# Designing a minibinder for a Porphyromonas 4'-phosphopantetheinyl transferase

The target is a 4'-phosphopantetheinyl transferase superfamily protein from Porphyromonas, possibly one domain of it.

Target sequence: MFPRPRDDRGRVKAYTLLITQLGKGVTRRAAEEKAEQRLFGGALIHDSSGKPLLDRSPFLAVSISHSHHWLTALIVPFGIPAGIDIEEKALQAERTLERYSTETERKLLIRDGLSPLHLWTAKEALYKAFSKDLSKGVNQIIFEGVDKFAVHLDDGKTEYQLIEWIEWQGALIAHNIVVGKLKIEEV

Starting binder sequence: MSEEEKKEKEELEELVEELKAFKEELKIVEEAMKTMSDKRKIRTAKQSIKFIENTIKKHEDKGVSPELIKEFKELLERQKKKLEEVEKEQ

Folding the sequences together gives this model.
């Protein structure tokens, strides 16, 4: 009997941030499917491109990320650019830092006491949030210091975004929905 | 009340609550649209129109509240006008 992150009528609510533990002893795919079932009770489907959708909540959108031990999900009204990323291991982000950052961004990371993993998770979250408008990838996403990012869209416009980072039992989560200061809910 | 009548009442109440939830979600979408780029406004409006049309079609034949259905028809018209306005500015 799991409490679900839903109202008393079984609906997933907008502006919800969820996390659940991935099981062991099964394939990665099977663990993810069980975690998705735990969070959404079968309401999560995938379209032909593999994008997750909430079948029972047509006016909501979902962003999902998983790490070795965790699956996390962010639910917002559709149309709002929203993304989430979770990572447990920093080494690859450290090794590849120059591939996804400018010298200016690296200096800002040092100034602000942030790690390469902070930058990487933020850029992955924002890439998910704006992917249809980012044909050149994470290099269109520029860290401007503290928690602020400039997202340079394909049409030449720039959208500014804030990132919240959450430390969760050795994992780092980044997401861009900071209005109202979402609380992470473990299921 | 019979068990059949009790079940029918519960199903209708769930349907009404579903429509109320959709209305609240759509209001949040409309507010969010105010700060969207024109490209995103167009995508969001088209998706909203499609979902509202499907919602009306699904529920109109089920004997759900005529007032709620009327509200969704008004929401549909509003979204259609918003789409038209943004497309004219393209």
């Amino acid at each position: 009997m799991f409490p679900r992150p839903r109202d008393d009528r079984g609906r997933v609510k907008a502006y919800t941030l969820l996390i659940t533990q991935l099981g062991k002893g099964v394939t990665r795919r099977a663990a993810e499917e069980k975690a998705e079932q735990r969070l959404f009770g079968g309401a999560l489907i995938h379209d032909s491109s593999g994008k997750p959708l909430l079948d029972r909540s047509p006016f909501l959108a979902v962003s999902i990320s998983h790490s070795h031990h965790w699956l996390t999900a962010l639910i917002v009204p559709f149309g709002i650019p929203a993304g989430i990323d979770i990572e447990e291991k920093a080494l690859q982000a450290e090794r590849t830092l120059e591939r996804y950052s400018t010298e200016t961004e690296r200096k800002l990371l040092i100034r602000d006491g942030l790690s390469p993993l902070h930058l990487w998770t933020a850029k992955e979250a924002l890439y998910k949030a704006f992917s249809k408008d980012l044909s050149k990838g994470v290099n269109q996403i520029i860290f401007e210091g503290v928690d602020k990012f400039a997202v340079h869209l394909d049409d030449g416009k720039t959208e500014y975004q804030l990132i919240e980072w959450i430390e969760w039992q050795g994992a780092l989560i980044a997401h861009n929905i900071v209005v109202g200061k979402l609380k992470i809910e473990e299921v | 009340m019979s068990e059949e009548e009790k079940k029918e009442k519960e199903e209708l109440e769930e349907l009404v609550e579903e429509l109320k939830a959709f209305k609240e979600e759509l209001k949040i979408v409309e507010e969010a649209m105010k700060t969207m780029s024109d490209k995103r406004k167009i995508r969001t409006a088209k998706q909203s129109i499609k979902f509202i049309e499907n919602t009306i079609k699904k529920h109109e034949d089920k004997g759900v509240s005529p007032e709620l259905i009327k509200e969704f028809k008004e929401l549909l018209e509003r979204q259609k006008k918003k789409l038209e306005e943004v497309e004219k500015e393209q």

All structures and binding outcomes here are computed predictions, and none has been tested by experiment.

## Step 1

The binder mutations E25L, Q47F and S48Y together score below the starting design. Originally, E25 on helix 1 lies against target F59 and L60, while on helix 2 Q47 rests on target F78 and S48 grazes it. The variant cannot be placed reliably on the target, so its contacts are unknown. Two new aromatic rings near F78 may crowd it.

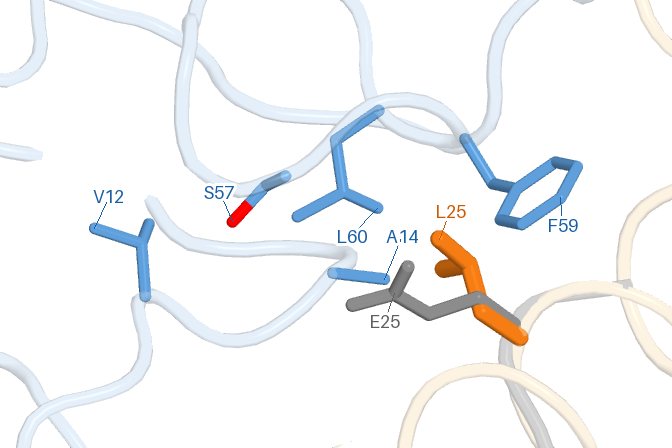
E25L near target F59 and L60, overlaid on the earlier pose, with the old side chain gray, the new one orange and target residues blue. These views use one predicted model apiece and draw its polar contacts as dashes; the text counts only contacts that most of the models share.

## Step 2

V29P with T44L gives a large predicted loss. In the current lead, still the starting design, V29 and T44 meet target F78 from different helices. No dependable binding mode emerges for the variant. Proline cannot donate a backbone hydrogen bond and probably distorts helix 1, though the larger leucine could also contribute.

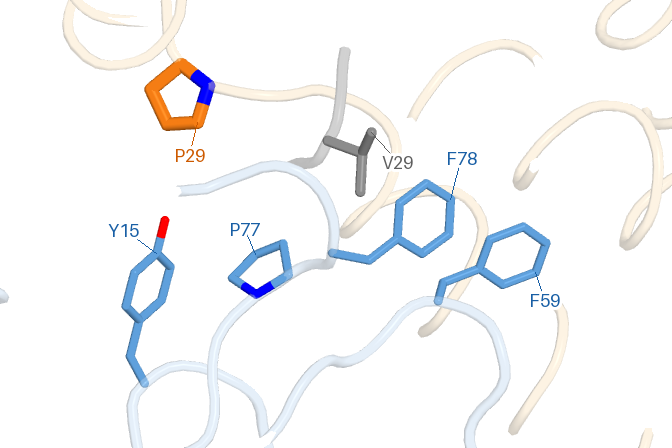
V29P near target F59, P77 and F78, overlaid on the earlier pose.

## Step 3

Combining L26E, R43E and F51Y is predicted to weaken binding, and leaves the pose uncertain. Binder L26 and F51 both cover target F59, with F51 also reaching P58 and F78, so a carboxylate and a hydroxyl enter a nonpolar patch. R43E also reverses the charge that pairs with target D133. Any of these could be costly.

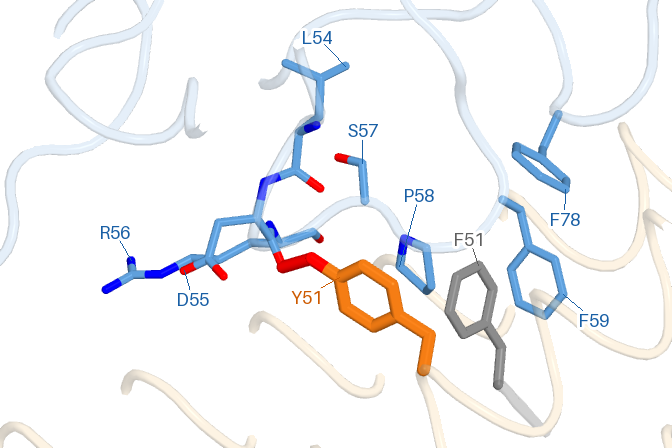
F51Y beside target P58, F59 and F78.

## Step 4

With E25P and A32Q, the design scores far below the current lead. Binder E25 contacts target F59 and L60, whereas A32 only brushes target I80. The variant's position is unresolved, but a proline in the middle of helix 1 is a likely source of trouble.

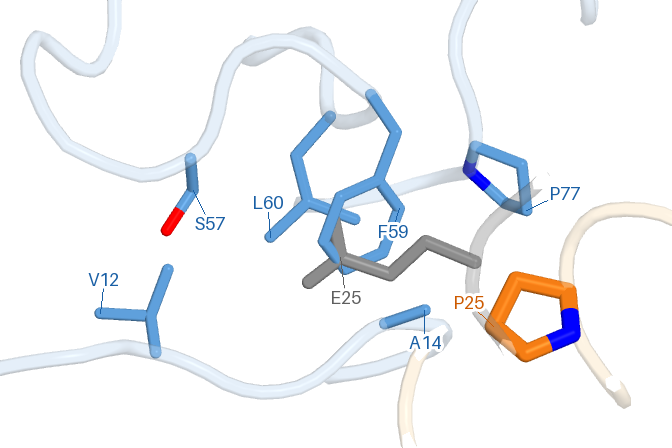
E25P near target F59 and L60.

## Step 5

L26I, S48D and T55V bring a large predicted loss. Binder L26 sits against target F59, T55 skims the same ring, and S48 lightly contacts target F78. Without a reliable complex, the cause is open. Aspartate may be hard to bury beside aromatic rings, and β-branched isoleucine suits a helix less well than leucine.

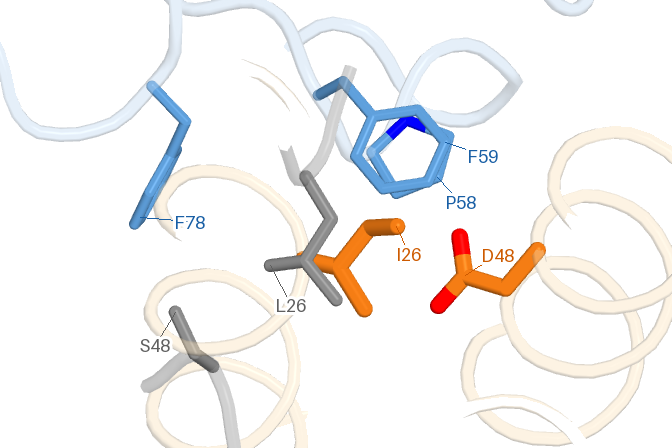
L26I and S48D near target P58, F59 and F78.

## Step 6

The combination of I28T, R43Q and T44I scores below the current lead, with no settled pose. Threonine removes some of the hydrocarbon that binder I28 offers target Y15 and P77. Glutamine cannot keep R43's salt bridge to target D133, and isoleucine adds bulk against target F78. Their effects cannot be separated.

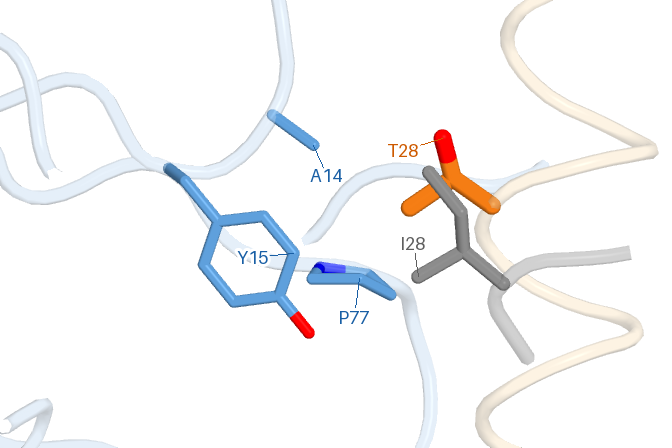
I28T beside target A14, Y15 and P77.

## Step 7

S37G, K39R and I52P are predicted to weaken binding sharply. Binder S37, in a loop, has only marginal contact with target E159, as does K39 with target K132 and D133. I52 lies directly against target F59. The variant finds no trustworthy placement, plausibly because proline disrupts helix 2 where it meets that ring.

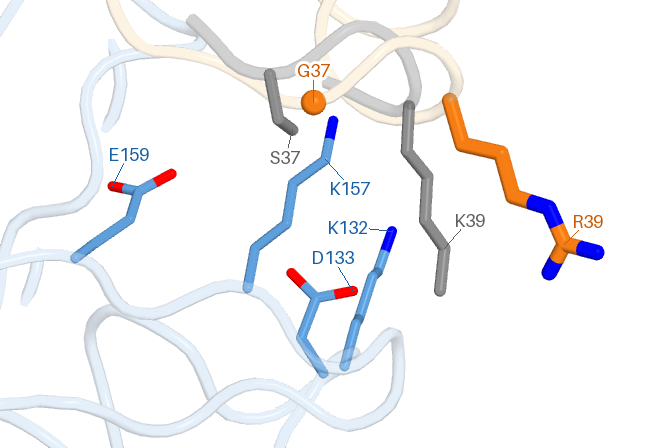
K39R and S37G near target K132, D133 and E159, overlaid on the earlier pose.

## Step 8

E25D with R43F scores far above the starting design and becomes the current lead. The shorter D25 keeps its contacts with target F59 and L60. Binder R43 pairs with target D133 but also lies close to the like-charged K132, while F43 leaves both and settles against target F78.

Helix 1 also gains contacts, with binder A21 reaching target R11, I28 reaching A14 and V29 reaching F59. Trading a mixed electrostatic site for aromatic packing may explain the gain, although neither mutation is tested alone.

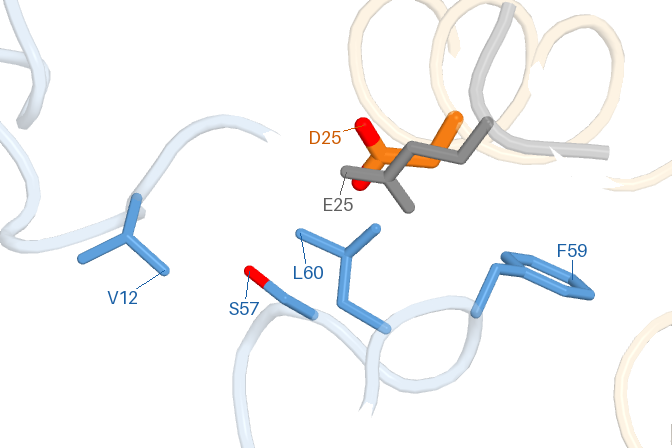
E25D beside target F59 and L60.

## Step 9

Adding T44V and S48F produces a large predicted loss and an unreliable pose. In the current lead, binder T44 rests on target F78 and S48 just reaches target F59. Valine is about the size of threonine, but phenylalanine is far larger than serine, so crowding at position 48 is a reasonable suspicion.

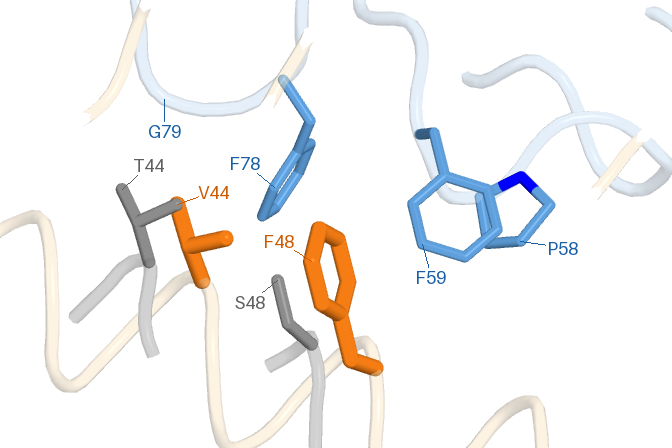
T44V and S48F near target P58, F59 and F78.

## Step 10

E18K and I28A together score far below the current lead. Binder E18 has no persistent contact in that design, but lysine would bring positive charge near target R11 and R56. Alanine removes most of the side chain with which I28 covers target A14 and P77. Both explanations are tentative, since the variant cannot be positioned reliably.

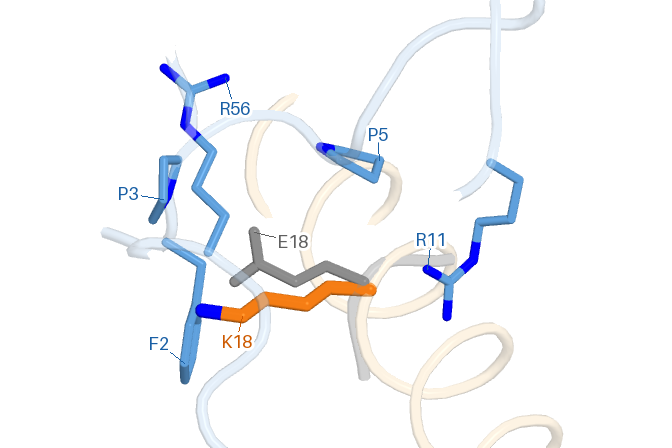
E18K near target R11 and R56.

## Step 11

E14D, F22W and T44V are predicted to strengthen binding, and all three enter the current lead. Binder F22 lies on target P58 and F59. W22 keeps the P58 contact and adds a hydrogen bond to the backbone of target R56, which phenylalanine's ring cannot donate.

V44 stays against target F78, D14 loses the faint contact E14 makes with target R9, and binder I52 slips off target F59. The new hydrogen bond is a plausible source of the gain. T44V is evidently tolerated here, which casts more suspicion on S48F in step 9.

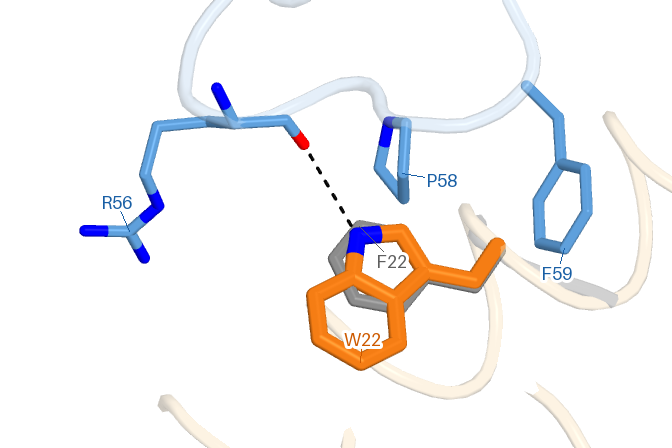
F22W beside target R56, P58 and F59.

## Step 12

A large predicted loss follows from W22F, D25N and A32Y, with no dependable pose. Returning to phenylalanine removes the hydrogen bond donor facing target R56, and asparagine neutralizes the binder residue lying on target L60. A32 now fits against target P77 and I80, where tyrosine may simply be too large.

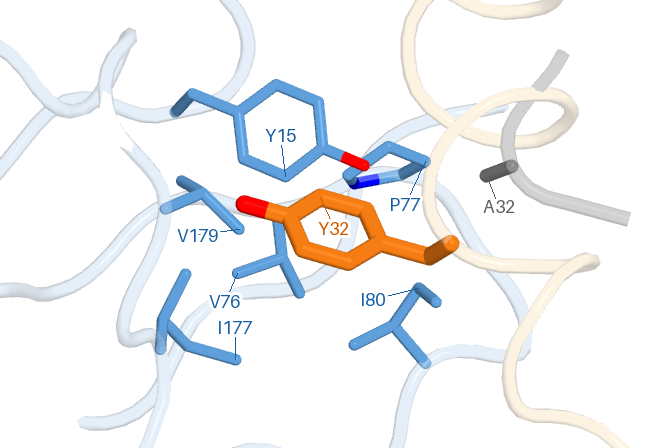
A32Y near target P77 and I80, overlaid on the earlier pose.

## Step 13

The variant with E18D, A21I and L76K scores above the current lead and replaces it. Binder E18 forms a salt bridge with target R56 alone, whereas D18 bridges both R11 and R56. I21 turns alanine's slight contact with target R11 into fuller packing. Position 76, on helix 3, stays off the interface.

Binder D14 also gains packing and a backbone hydrogen bond with target R56, and F51 gains contact with target F78. A closer fit to the arginine-rich loops probably helps, though no single mutation can be credited.

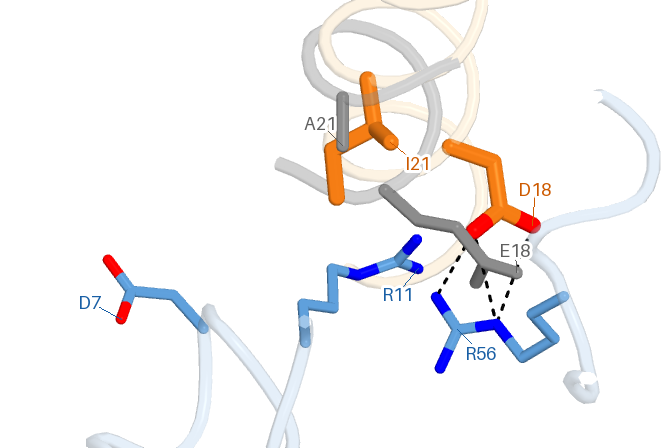
E18D and A21I near target R11 and R56.

## Step 14

D18K with K82E is predicted to weaken binding greatly. K18 loses both salt bridges and only grazes target R56. Binder D14 loses its hold on R56 and F51 leaves target F78, although W22 gains packing with R56. Since position 82 on helix 3 has no steady target contact either way, the charge reversal at 18 is the likelier cause, consistent with step 10.

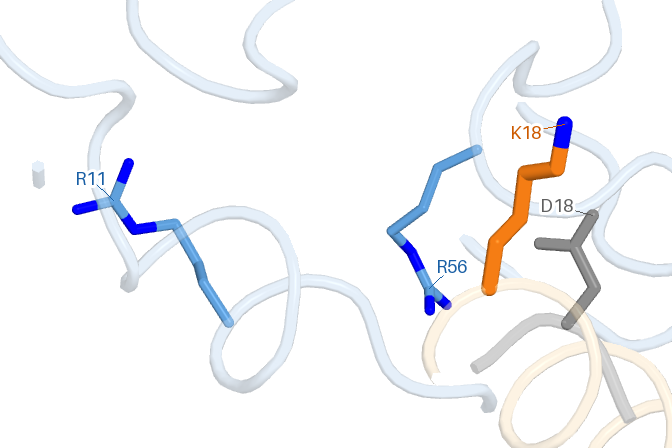
D18K beside target R11 and R56.

## Step 15

E4K and S48F amount to a predicted loss. Position 4 remains clear of the target. Unlike the small serine, F48 presses against target F59 and F78, and binder D25 also gains contact with F59. However, binder F51 loses both rings. The new phenylalanine seems to displace an existing one, so its contacts come at a price.

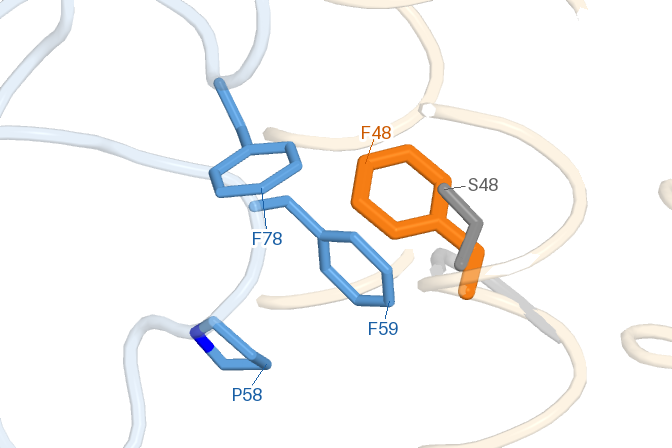
S48F beside target P58, F59 and F78.

## Step 16

E17D, W22L and R40E score far below the current lead, and the pose is uncertain. Aspartate shortens the side chain that bridges to target R9. Leucine cannot supply W22's hydrogen bond to target R56 and offers less surface to P58 and F59. R40E puts a negative charge where the binder pairs with target E159. All three could contribute.

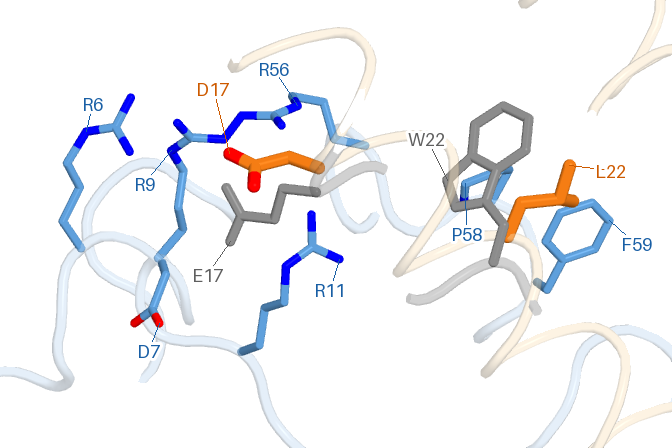
E17D and W22L near target R9, R56, P58 and F59, overlaid on the earlier pose.

## The final design

The best design is the lead from step 13, carrying E14D, E18D, A21I, F22W, E25D, R43F, T44V and L76K. It scores far above the start, and its interface is predicted with confidence.

Final binder sequence: MSEEEKKEKEELEDLVEDLKIWKEDLKIVEEAMKTMSDKRKIFVAKQSIKFIENTIKKHEDKGVSPELIKEFKELKERQKKKLEEVEKEQ

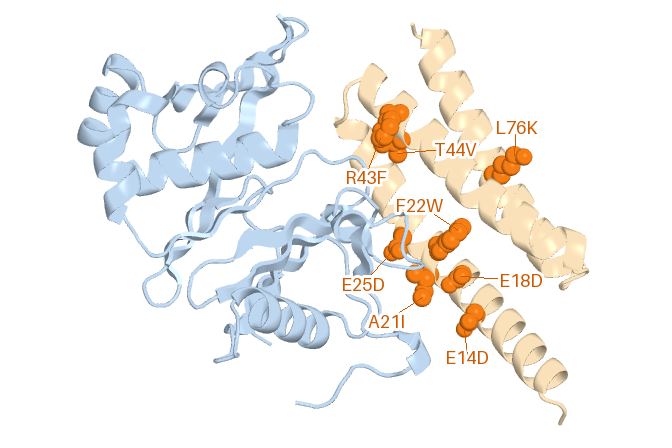
The final complex, with the target pale blue, the binder pale orange and the side chains that differ from the start as orange spheres.

## What the predictions favor

The predictions favor nonpolar cover for target P58, F59 and F78. In the final model, binder W22, L26, V29, F51 and I52 surround F59, while F43, V44, Q47 and F51 meet F78. Binder I28, V29, the small A32 and M36 extend this surface across target A14, P77, G79 and I80.

Acidic side chains suit the target's arginines. Binder D14 pairs with R6 and R56, E17 with R9, and D18 with R11 and R56. Nearby, I21 lies along target R11, and W22 combines a broad ring with a hydrogen bond to the R56 backbone. Every lead also keeps an acid at binder position 25, near target L60, and R40 opposite target E159.

The changes to avoid are proline within the two binding helices, lysine at binder position 18, bulky or charged replacements for S48, and smaller residues in place of W22 or I28. Each appears only in predicted losses, but always alongside other mutations, so these preferences remain inferences.